This target has a shallow, greasy surface with charges of both signs around it. Small residues (Ala52, Ala78, Ala81, Gly85) and Leu56 offer little to grip, while Arg49, Arg84, Lys112 and Arg117 sit near Glu88, Asp89 and Glu91. A binder must fill the first kind of surface and answer the second. How would you divide that work among its side chains?

The target is a HEAT repeat domain-containing protein from Planctomycetia; HEAT repeats are pairs of helices that stack into an elongated scaffold. The binder is a 72-residue minibinder. Every structure here, and every effect on binding, is computed rather than measured.

Target: MWTPFPDQKKVAREQAAYGATADQRMKTLAAEAKAAKAGSPQQQTEFTRGLAGRVLEEHDPRVRARIVETAAEFDTPAAAAVCRGCLEDPEPRVRMTACAAWGERGGPEAVKMLSARYHADRDLDVRLRALRELGNLGDGAAIPVLARALEDPDPAVQYRAVAALKKVSGRDLGDDVNKWRAWAADPGSADEPWSIAEAFRTLF

Starting binder: MSPEEVLEILEKYVKENKEEIKKYIKENDLDPDDEAPKIISPIFSKRFDESEEELRKRTRRFTIEFNLILAD

Backbone model:
């Protein structure tokens, strides 16, 4: 498996040029985040816009993941931009962190972002994290993607989808994947009334 | 054209057209979260000589910068 970590000589030259180690950058970040949380909305916006620039220039995936976690603590457009963009981070662990960030943020946007990530990502751990976060959101809008995950060839994905479906549907059909597939195939079992109403509205 | 050159062109286009893009979204009652991928989706297609890592880096950069510009 290829790793995105840079070679150690390159890392040492960059740290010398910038004067801080990865551990120091994360410590400084934590202190800055604490101060920004206590600050005004303008101070929070300025801080999170700074995070956007920092994540794009940061070579260490551990620090990038920490930046995403930090951004998830704020309700600013810049924080959302960081969390959205880092769903495309080269490092799977950072993409998993971005999934968790959307799980923390919640709302219809989180369902959209996590569903798209499940569909798009080839990394098993990222797909599993996206399904976990969809389940934790408890939003019935996730049922279509979770039903599709029941058909995933990987049993770990199928089982994760069952666990998530229990949470979002409020049903307990047990752990039998075939029972959940039968339930999801029932035309009346999908709980997407706005989607169905939208379709009928365009026809009539 | 290199992936970096494509990203530079896209960033410039969004910056130069920010207000027109915002106006179009507002006047047509569109969802900016849905429209950004549609506007730029053909641009994020993997290039023939591009590695998966290179594609992810430019997609991440453009996504962040595009959403920052639209938020202003």

In the starting model, the binder's helix 3 supplies most of the contacts, from Glu53 to Ala71. Asp31 and Asp33 add salt bridges to the target's Lys112 and Arg84. This design is the first parent. Each mutant is compared with the current parent, and replaces it only if it is predicted to bind better.

### L68F

Leu68, late in helix 3, touches the target's Arg49, Ala78 and Ala81. The substitution puts an aromatic ring in its place. Is L68F a favourable change for binding the target?

Prediction: No, unfavourable. The mutant has no reliable modelled pose, so its new contacts cannot be read. Phenylalanine is bulkier than leucine, and may not fit as well against these small alanines. The parent stays as it was.

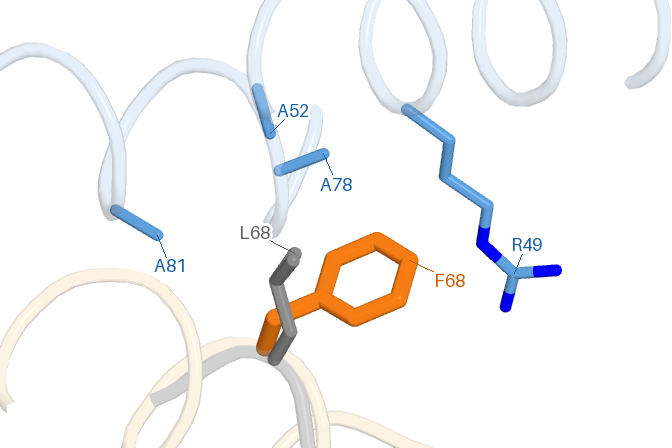
L68F in close-up, with the old side chain in gray, the new one in orange and the target's Arg49, Ala52, Ala78 and Ala81 in blue. Dashes in these pictures mark polar contacts in a single prediction; a bond that most other predictions lack is treated as absent in the text.

### I64M

Ile64, in the middle of helix 3, packs against the target's Ala52, Leu56, Val82 and Gly85. Methionine is also greasy, but longer and unbranched. The parent sets the bar: does the I64M mutant clear it?

Prediction: No, it falls short. Again the model settles on no dependable pose. A compact, branched side chain may suit this spot better than a flexible one. The parent is unchanged.

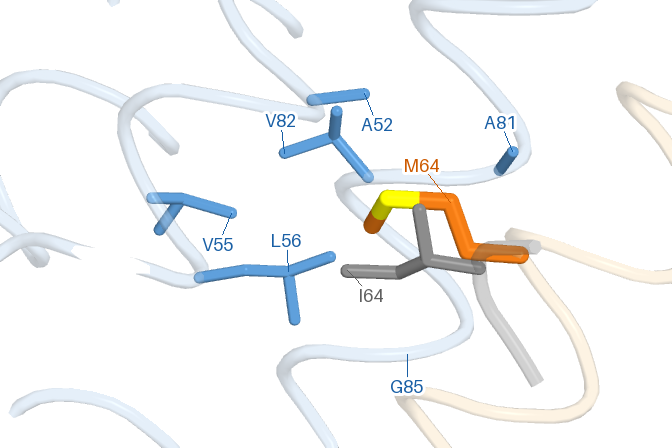
I64M laid onto the parent's pose, with the target's Ala52, Val55, Leu56, Ala81, Val82 and Gly85.

### R60E with R61Y

Arg60, in helix 3, packs on the target's Gly85, Cys86, Glu88 and Asp89, and forms a salt bridge with Asp89. Its neighbour Arg61 rests on the target's Leu56. One mutant makes both substitutions. Tag it: better, worse or tie?

Prediction: Worse. No trustworthy pose emerges. Glutamate at 60 would place a negative charge near Glu88 and Asp89, a likely source of repulsion, but the pair was tested together, so the blame cannot be divided. Neither substitution is kept.

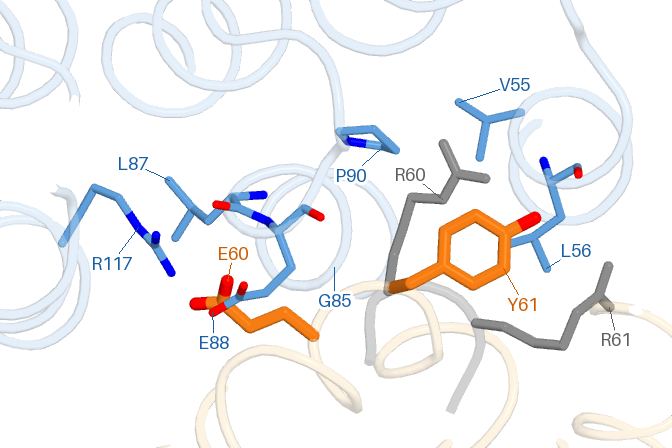
R60E and R61Y laid onto the parent's pose, with the target's Val55, Leu56, Gly85, Leu87, Glu88, Pro90 and Arg117.

### R60H

Here Arg60 changes alone, giving up the same packing and the same salt bridge with the target's Asp89. Histidine is shorter and mostly uncharged at neutral pH. If the binder carried R60H, would its binding get stronger?

Prediction: No, it would weaken instead. The pose is too uncertain to show what His60 touches. Losing most of the positive charge beside two acidic residues is a plausible cause. Arg60 stays.

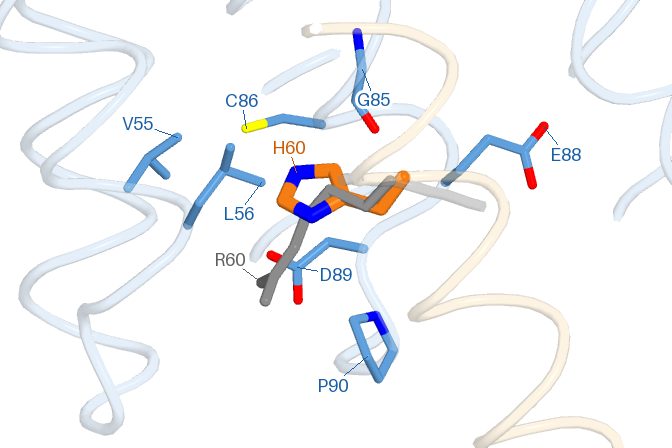
R60H in close-up, with the target's Val55, Leu56, Gly85, Cys86, Glu88, Asp89 and Pro90.

### R60T

Threonine at the same position is small, polar and uncharged. It replaces an arginine that reaches the target's Gly85, Cys86, Glu88 and Asp89. Is R60T an upgrade?

Prediction: No, a downgrade. Once more there is no clear pose to read. Threonine cannot supply a charge to pair with Asp89, which probably counts against it. The parent keeps Arg60.

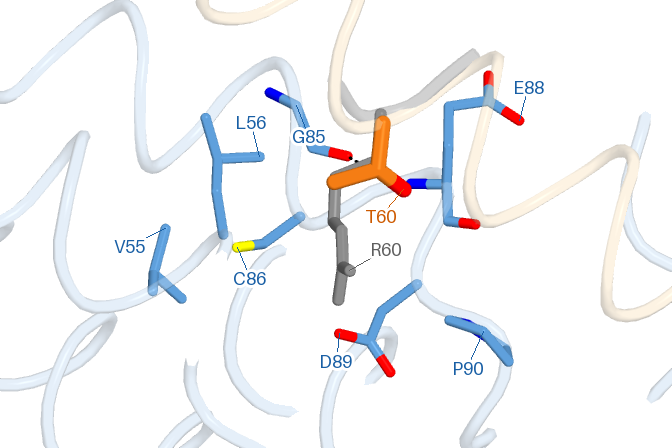
R60T in close-up, with the target's Val55, Leu56, Gly85, Cys86, Glu88, Asp89 and Pro90.

### D33M

Asp33, in helix 2, forms a salt bridge with the target's Arg84. Methionine gives up that charge for a longer, greasy side chain. Classify the effect of D33M on interface affinity: enhancing, neutral or detrimental?

Prediction: Enhancing, by a large margin. Met33 packs on the target's Ala80, Ala81 and Arg84, and its backbone hydrogen-bonds to Arg84. The pose shifts: the binder's Arg56 gains a salt bridge with the target's Asp121, while Asn67 and Leu68 lose Ala81. Greasy cover over the alanines probably outweighs the lost salt bridge. D33M joins the parent.

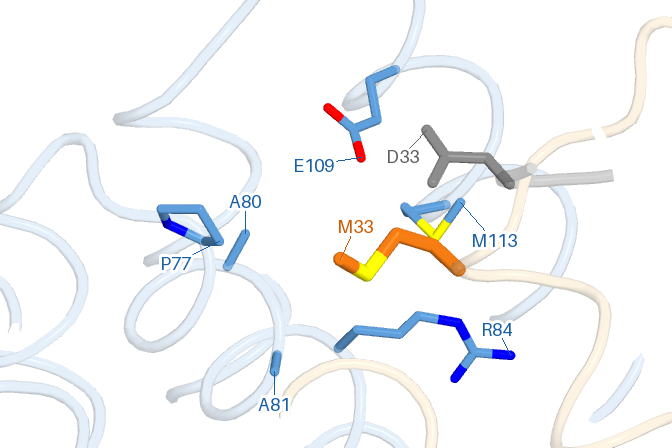
D33M in close-up, with the target's Pro77, Ala80, Ala81, Arg84, Glu109 and Met113.

### D34L

Next door in helix 2, Asp34 forms a salt bridge with the target's Lys112 in the new parent. Leucine cannot. Is D34L a favourable change for binding?

Prediction: Yes, favourable. Leu34 packs on the target's Met113, and Met33 now reaches Met113 too. Asn67 and Leu68 regain Ala81, though Arg56 loses its contacts with Glu88. Greasy leucine is a natural match for methionine, which may be worth more than the salt bridge. D34L is carried forward.

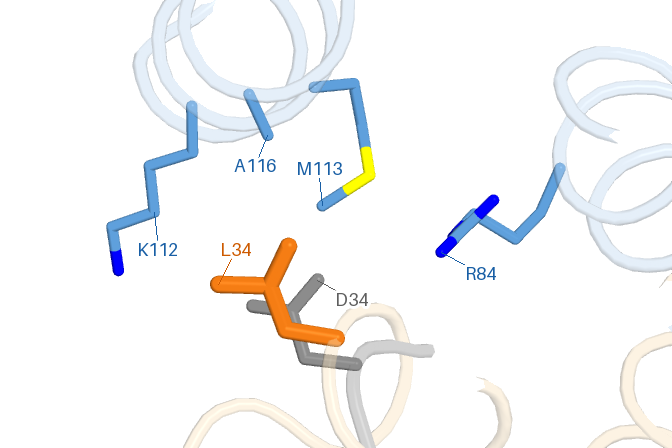
D34L in close-up, with the target's Arg84, Lys112, Met113 and Ala116.

### P37A with I64V

Pro37, in helix 2, packs on the target's Arg84. Ile64 now touches Leu56 and Gly85. Both are trimmed in one mutant, to alanine and valine. Is the result at least as good as the parent?

Prediction: No, it falls well short. Ala37 makes only a marginal contact, with Glu88, while Val64 keeps both of Ile64's partners. Elsewhere, Asp31 loses its salt bridge with Lys112, and Met33 loses Ala80 and its backbone hydrogen bond to Arg84. Smaller side chains may hold the pose less firmly, but the two effects cannot be separated here. Both are dropped.

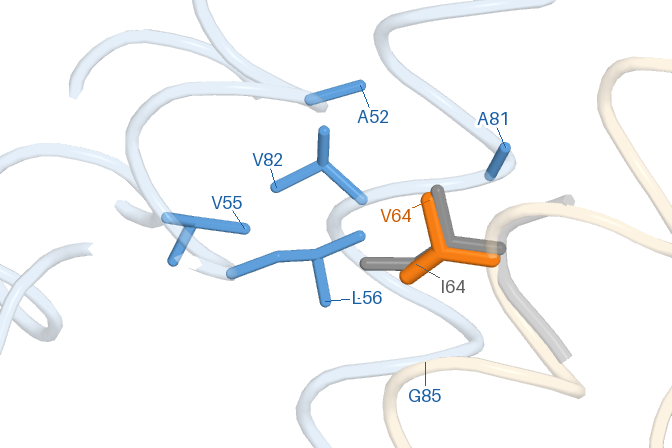
I64V in close-up, with the target's Ala52, Val55, Leu56, Ala81, Val82 and Gly85.

### R60M

Arg60 now packs on the target's Leu56, Gly85, Cys86, Glu88 and Asp89, with its salt bridge to Asp89 intact. Methionine is long but uncharged. Tag this mutant: better, worse or tie?

Prediction: Worse. Met60 still packs on Val55, Cys86, Glu88 and Asp89, so much of the contact survives. What clearly goes is the charge facing Asp89, the likeliest cost. Arg60 remains in the parent.

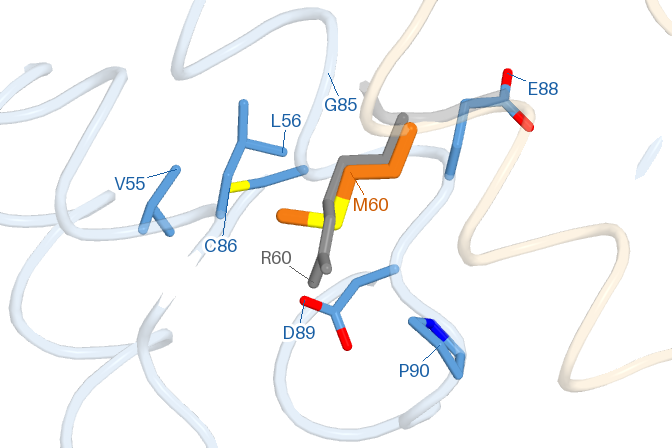
R60M in close-up, with the target's Val55, Leu56, Gly85, Cys86, Glu88, Asp89 and Pro90.

### M33L

Met33 packs on the target's Ala80, Arg84 and Met113, with a backbone hydrogen bond to Arg84. Leucine is equally greasy, but shorter and branched. Would M33L make binding stronger?

Prediction: No, it would weaken instead. Leu33 keeps all those contacts and adds Trp102, yet the binder's Asp31 loses its salt bridge with Lys112. That loss may explain the drop, since position 33 itself gives up nothing visible. Met33 stays.

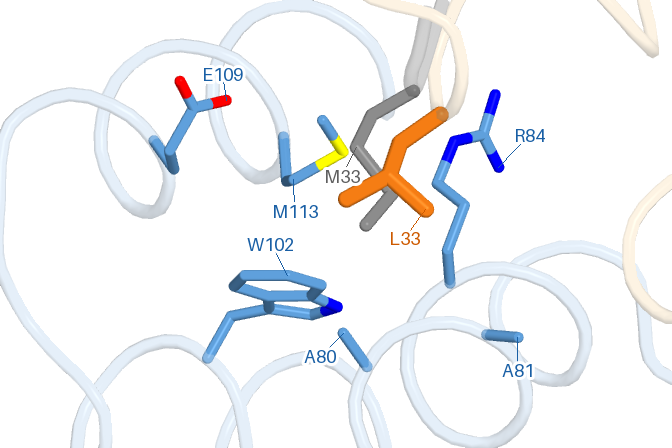
M33L in close-up, with the target's Ala80, Ala81, Arg84, Trp102, Glu109 and Met113.

### T59R

Thr59, in helix 3, packs on the target's Glu88. Arginine would bring a positive charge to an acidic neighbour. Is T59R an upgrade?

Prediction: No, a downgrade, and a large one. Arg59 packs on Glu88, but no salt bridge appears. The pose shifts, and Met33 loses Ala80 and its backbone hydrogen bond to Arg84. The larger side chain may force that shift. Thr59 is retained.

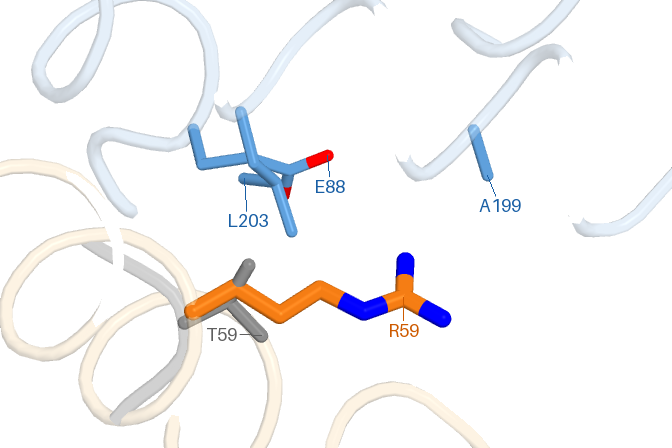
T59R in close-up, with the target's Glu88, Ala199 and Leu203.

### T63V

Thr63, one turn further along helix 3, packs on the target's Arg84 and Gly85. Valine has nearly the same size and shape, but lacks the hydroxyl. Is the effect on affinity enhancing, neutral or detrimental?

Prediction: Detrimental, strongly so. Val63 touches the same two residues, and the only listed loss is Arg60's contact with Leu56. The contacts do not account for so large a drop. Thr63 stays.

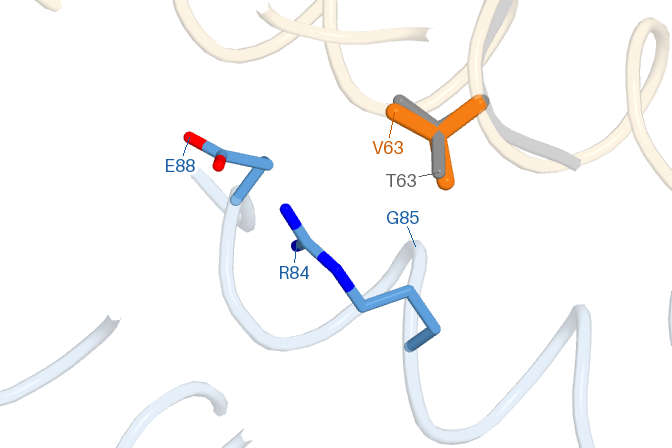
T63V in close-up, with the target's Arg84, Gly85 and Glu88.

### R60M with I64V

This mutant replaces Arg60, with its salt bridge to the target's Asp89, and Ile64, which packs on Leu56 and Gly85. You have met both substitutions before. Is the combination favourable?

Prediction: No, very unfavourable. No pose can be trusted. R60M alone is also predicted worse, but less severely, so I64V appears to add harm, perhaps because valine fills less space. The parent keeps both residues.

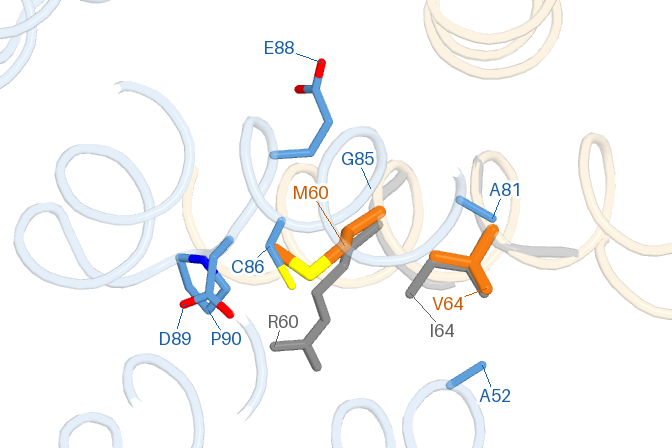
R60M and I64V laid onto the parent's pose, with the target's Ala52, Ala81, Gly85, Cys86, Glu88, Asp89 and Pro90.

### N67L

Asn67, in helix 3, packs on the target's Ala81. Leucine swaps its polar amide for a greasy side chain. Does this mutant at least equal the parent?

Prediction: No, it falls short. Leu67 keeps Ala81 and adds Arg84, and Met33 gains Trp102. The contacts grow while predicted binding drops, so they do not explain the result. Asn67 is kept.

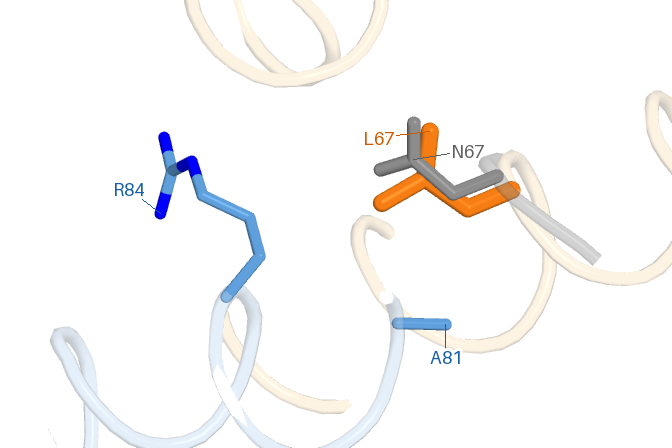
N67L in close-up, with the target's Ala81 and Arg84.

### P37A with R60M

Pro37 packs on the target's Arg84; Arg60 packs around Cys86 and pairs with Asp89. This mutant changes both. Better, worse or tie?

Prediction: Worse. Ala37 makes only faint contact with Arg84 and Glu88, while Met60 packs on Val55, Cys86, Glu88 and Asp89. The missing charge at 60 probably contributes, as R60M alone is also worse; any share due to P37A is unclear. Neither is adopted.

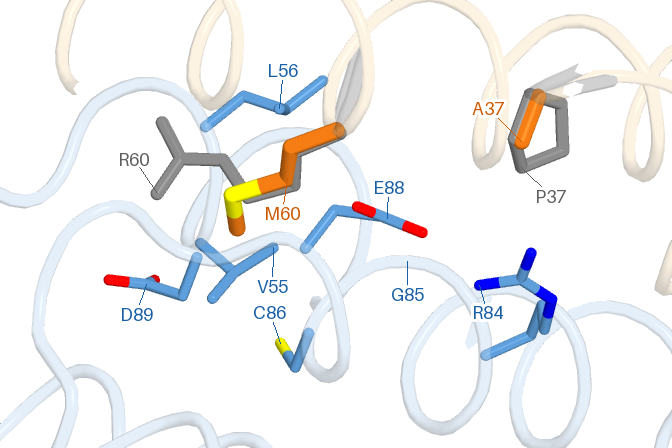
R60M and P37A in close-up, with the target's Val55, Leu56, Arg84, Gly85, Cys86, Glu88 and Asp89.

### E52W

Glu52, at the start of helix 3, forms a salt bridge with the target's Arg122. Tryptophan is large, aromatic and uncharged. Would E52W strengthen binding?

Prediction: No, it would weaken considerably. The model offers no firm pose. Tryptophan cannot replace the charge that pairs with Arg122, a likely part of the cost. Glu52 stays.

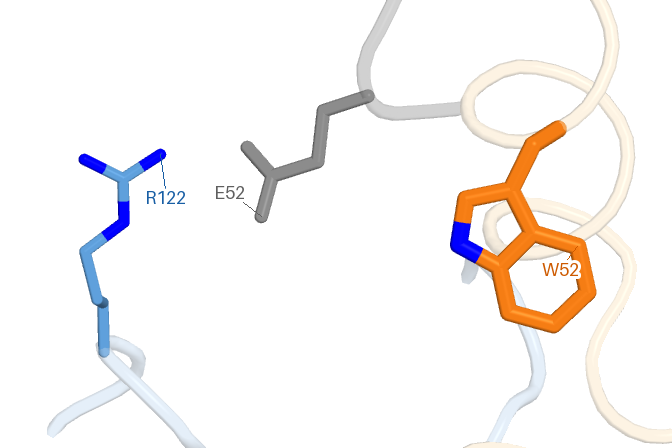
E52W laid onto the parent's pose, with the target's Arg122.

### R60W with I64F

Two aromatic rings enter helix 3 together. They replace Arg60, which pairs with the target's Asp89, and Ile64, which packs on Leu56 and Gly85. Is this an upgrade?

Prediction: No, a steep downgrade. The pose is unresolved. Two bulky rings may be too much for this shallow surface, though the effects cannot be told apart. Both are rejected.

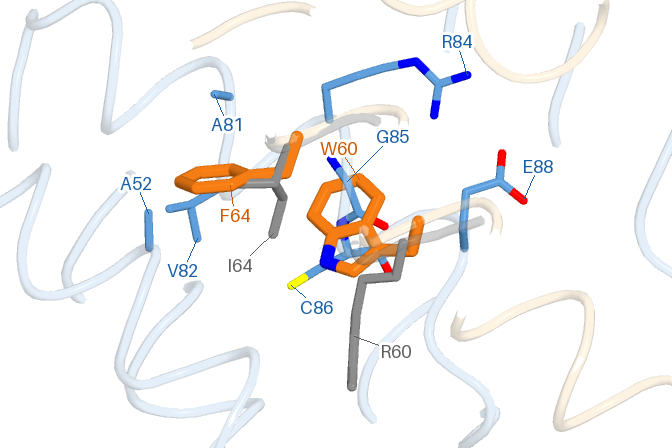
R60W and I64F laid onto the parent's pose, with the target's Ala52, Ala81, Val82, Arg84, Gly85, Cys86 and Glu88.

### E53K with R60M

Glu53, in helix 3, packs on the target's Pro90. Arg60 is the residue that pairs with Asp89. The mutant puts lysine at 53 and methionine at 60. Is the combined effect enhancing, neutral or detrimental?

Prediction: Enhancing. Lys53 keeps Pro90 and gains a salt bridge with the target's Glu91. Met60 packs on Val55, Leu56, Cys86, Glu88 and Asp89, while Lys57 loses Pro90. Since R60M alone is predicted worse, adding E53K makes the difference here, probably by placing a positive charge near acidic residues. Both substitutions are carried forward.

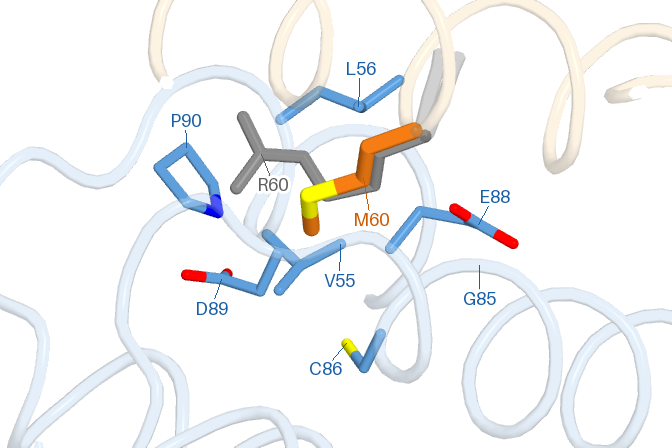
R60M in close-up, with the target's Val55, Leu56, Gly85, Cys86, Glu88, Asp89 and Pro90.

### The best design

The overall best carries D33M, D34L, E53K and R60M. It is predicted to bind far better than the starting design.

Best binder: MSPEEVLEILEKYVKENKEEIKKYIKENDLDPMLEAPKIISPIFSKRFDESEKELRKRTMRFTIEFNLILAD

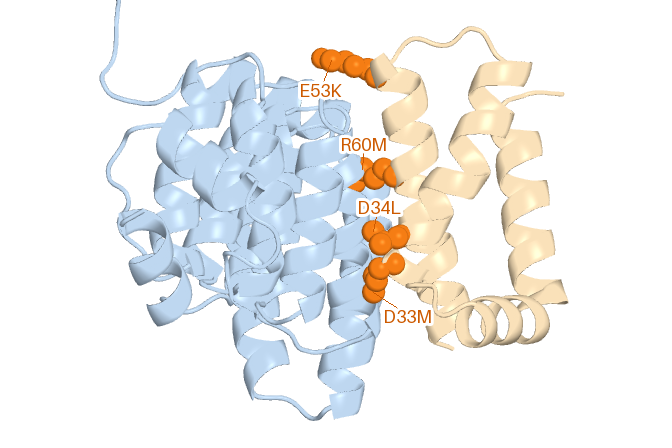
The whole complex, target in pale blue and binder in pale orange, with the side chains that differ from the start shown as orange spheres.

### What this target wants from a binder

The predictions favor greasy side chains on helix 2, facing the target's Ala80 and Met113. Methionine at 33 is preferred to aspartate or leucine, and leucine at 34 to aspartate. Asp31 remains useful nearby, in a salt bridge with Lys112.

In the middle of helix 3, they favor keeping Ile64 against Leu56 and Gly85. Methionine is predicted worse there, and the mutants carrying valine or phenylalanine also do badly, though always with a second change. Leu68 is preferred to phenylalanine beside Ala78 and Ala81. Thr59, Thr63 and Asn67 are best left alone, even where the contacts do not say why.

Near Glu88, Asp89 and Glu91, positive charge seems to help. Every substitution of Arg60 tested alone is predicted worse, and methionine gains only alongside E53K. Because E53K was never tried by itself, whether Lys53 would do better with Arg60 still in place is an open question.

Avoid bulky aromatic rings at the positions where they were tried, avoid giving up Glu52's charge opposite Arg122, and do not assume that more contacts mean stronger predicted binding.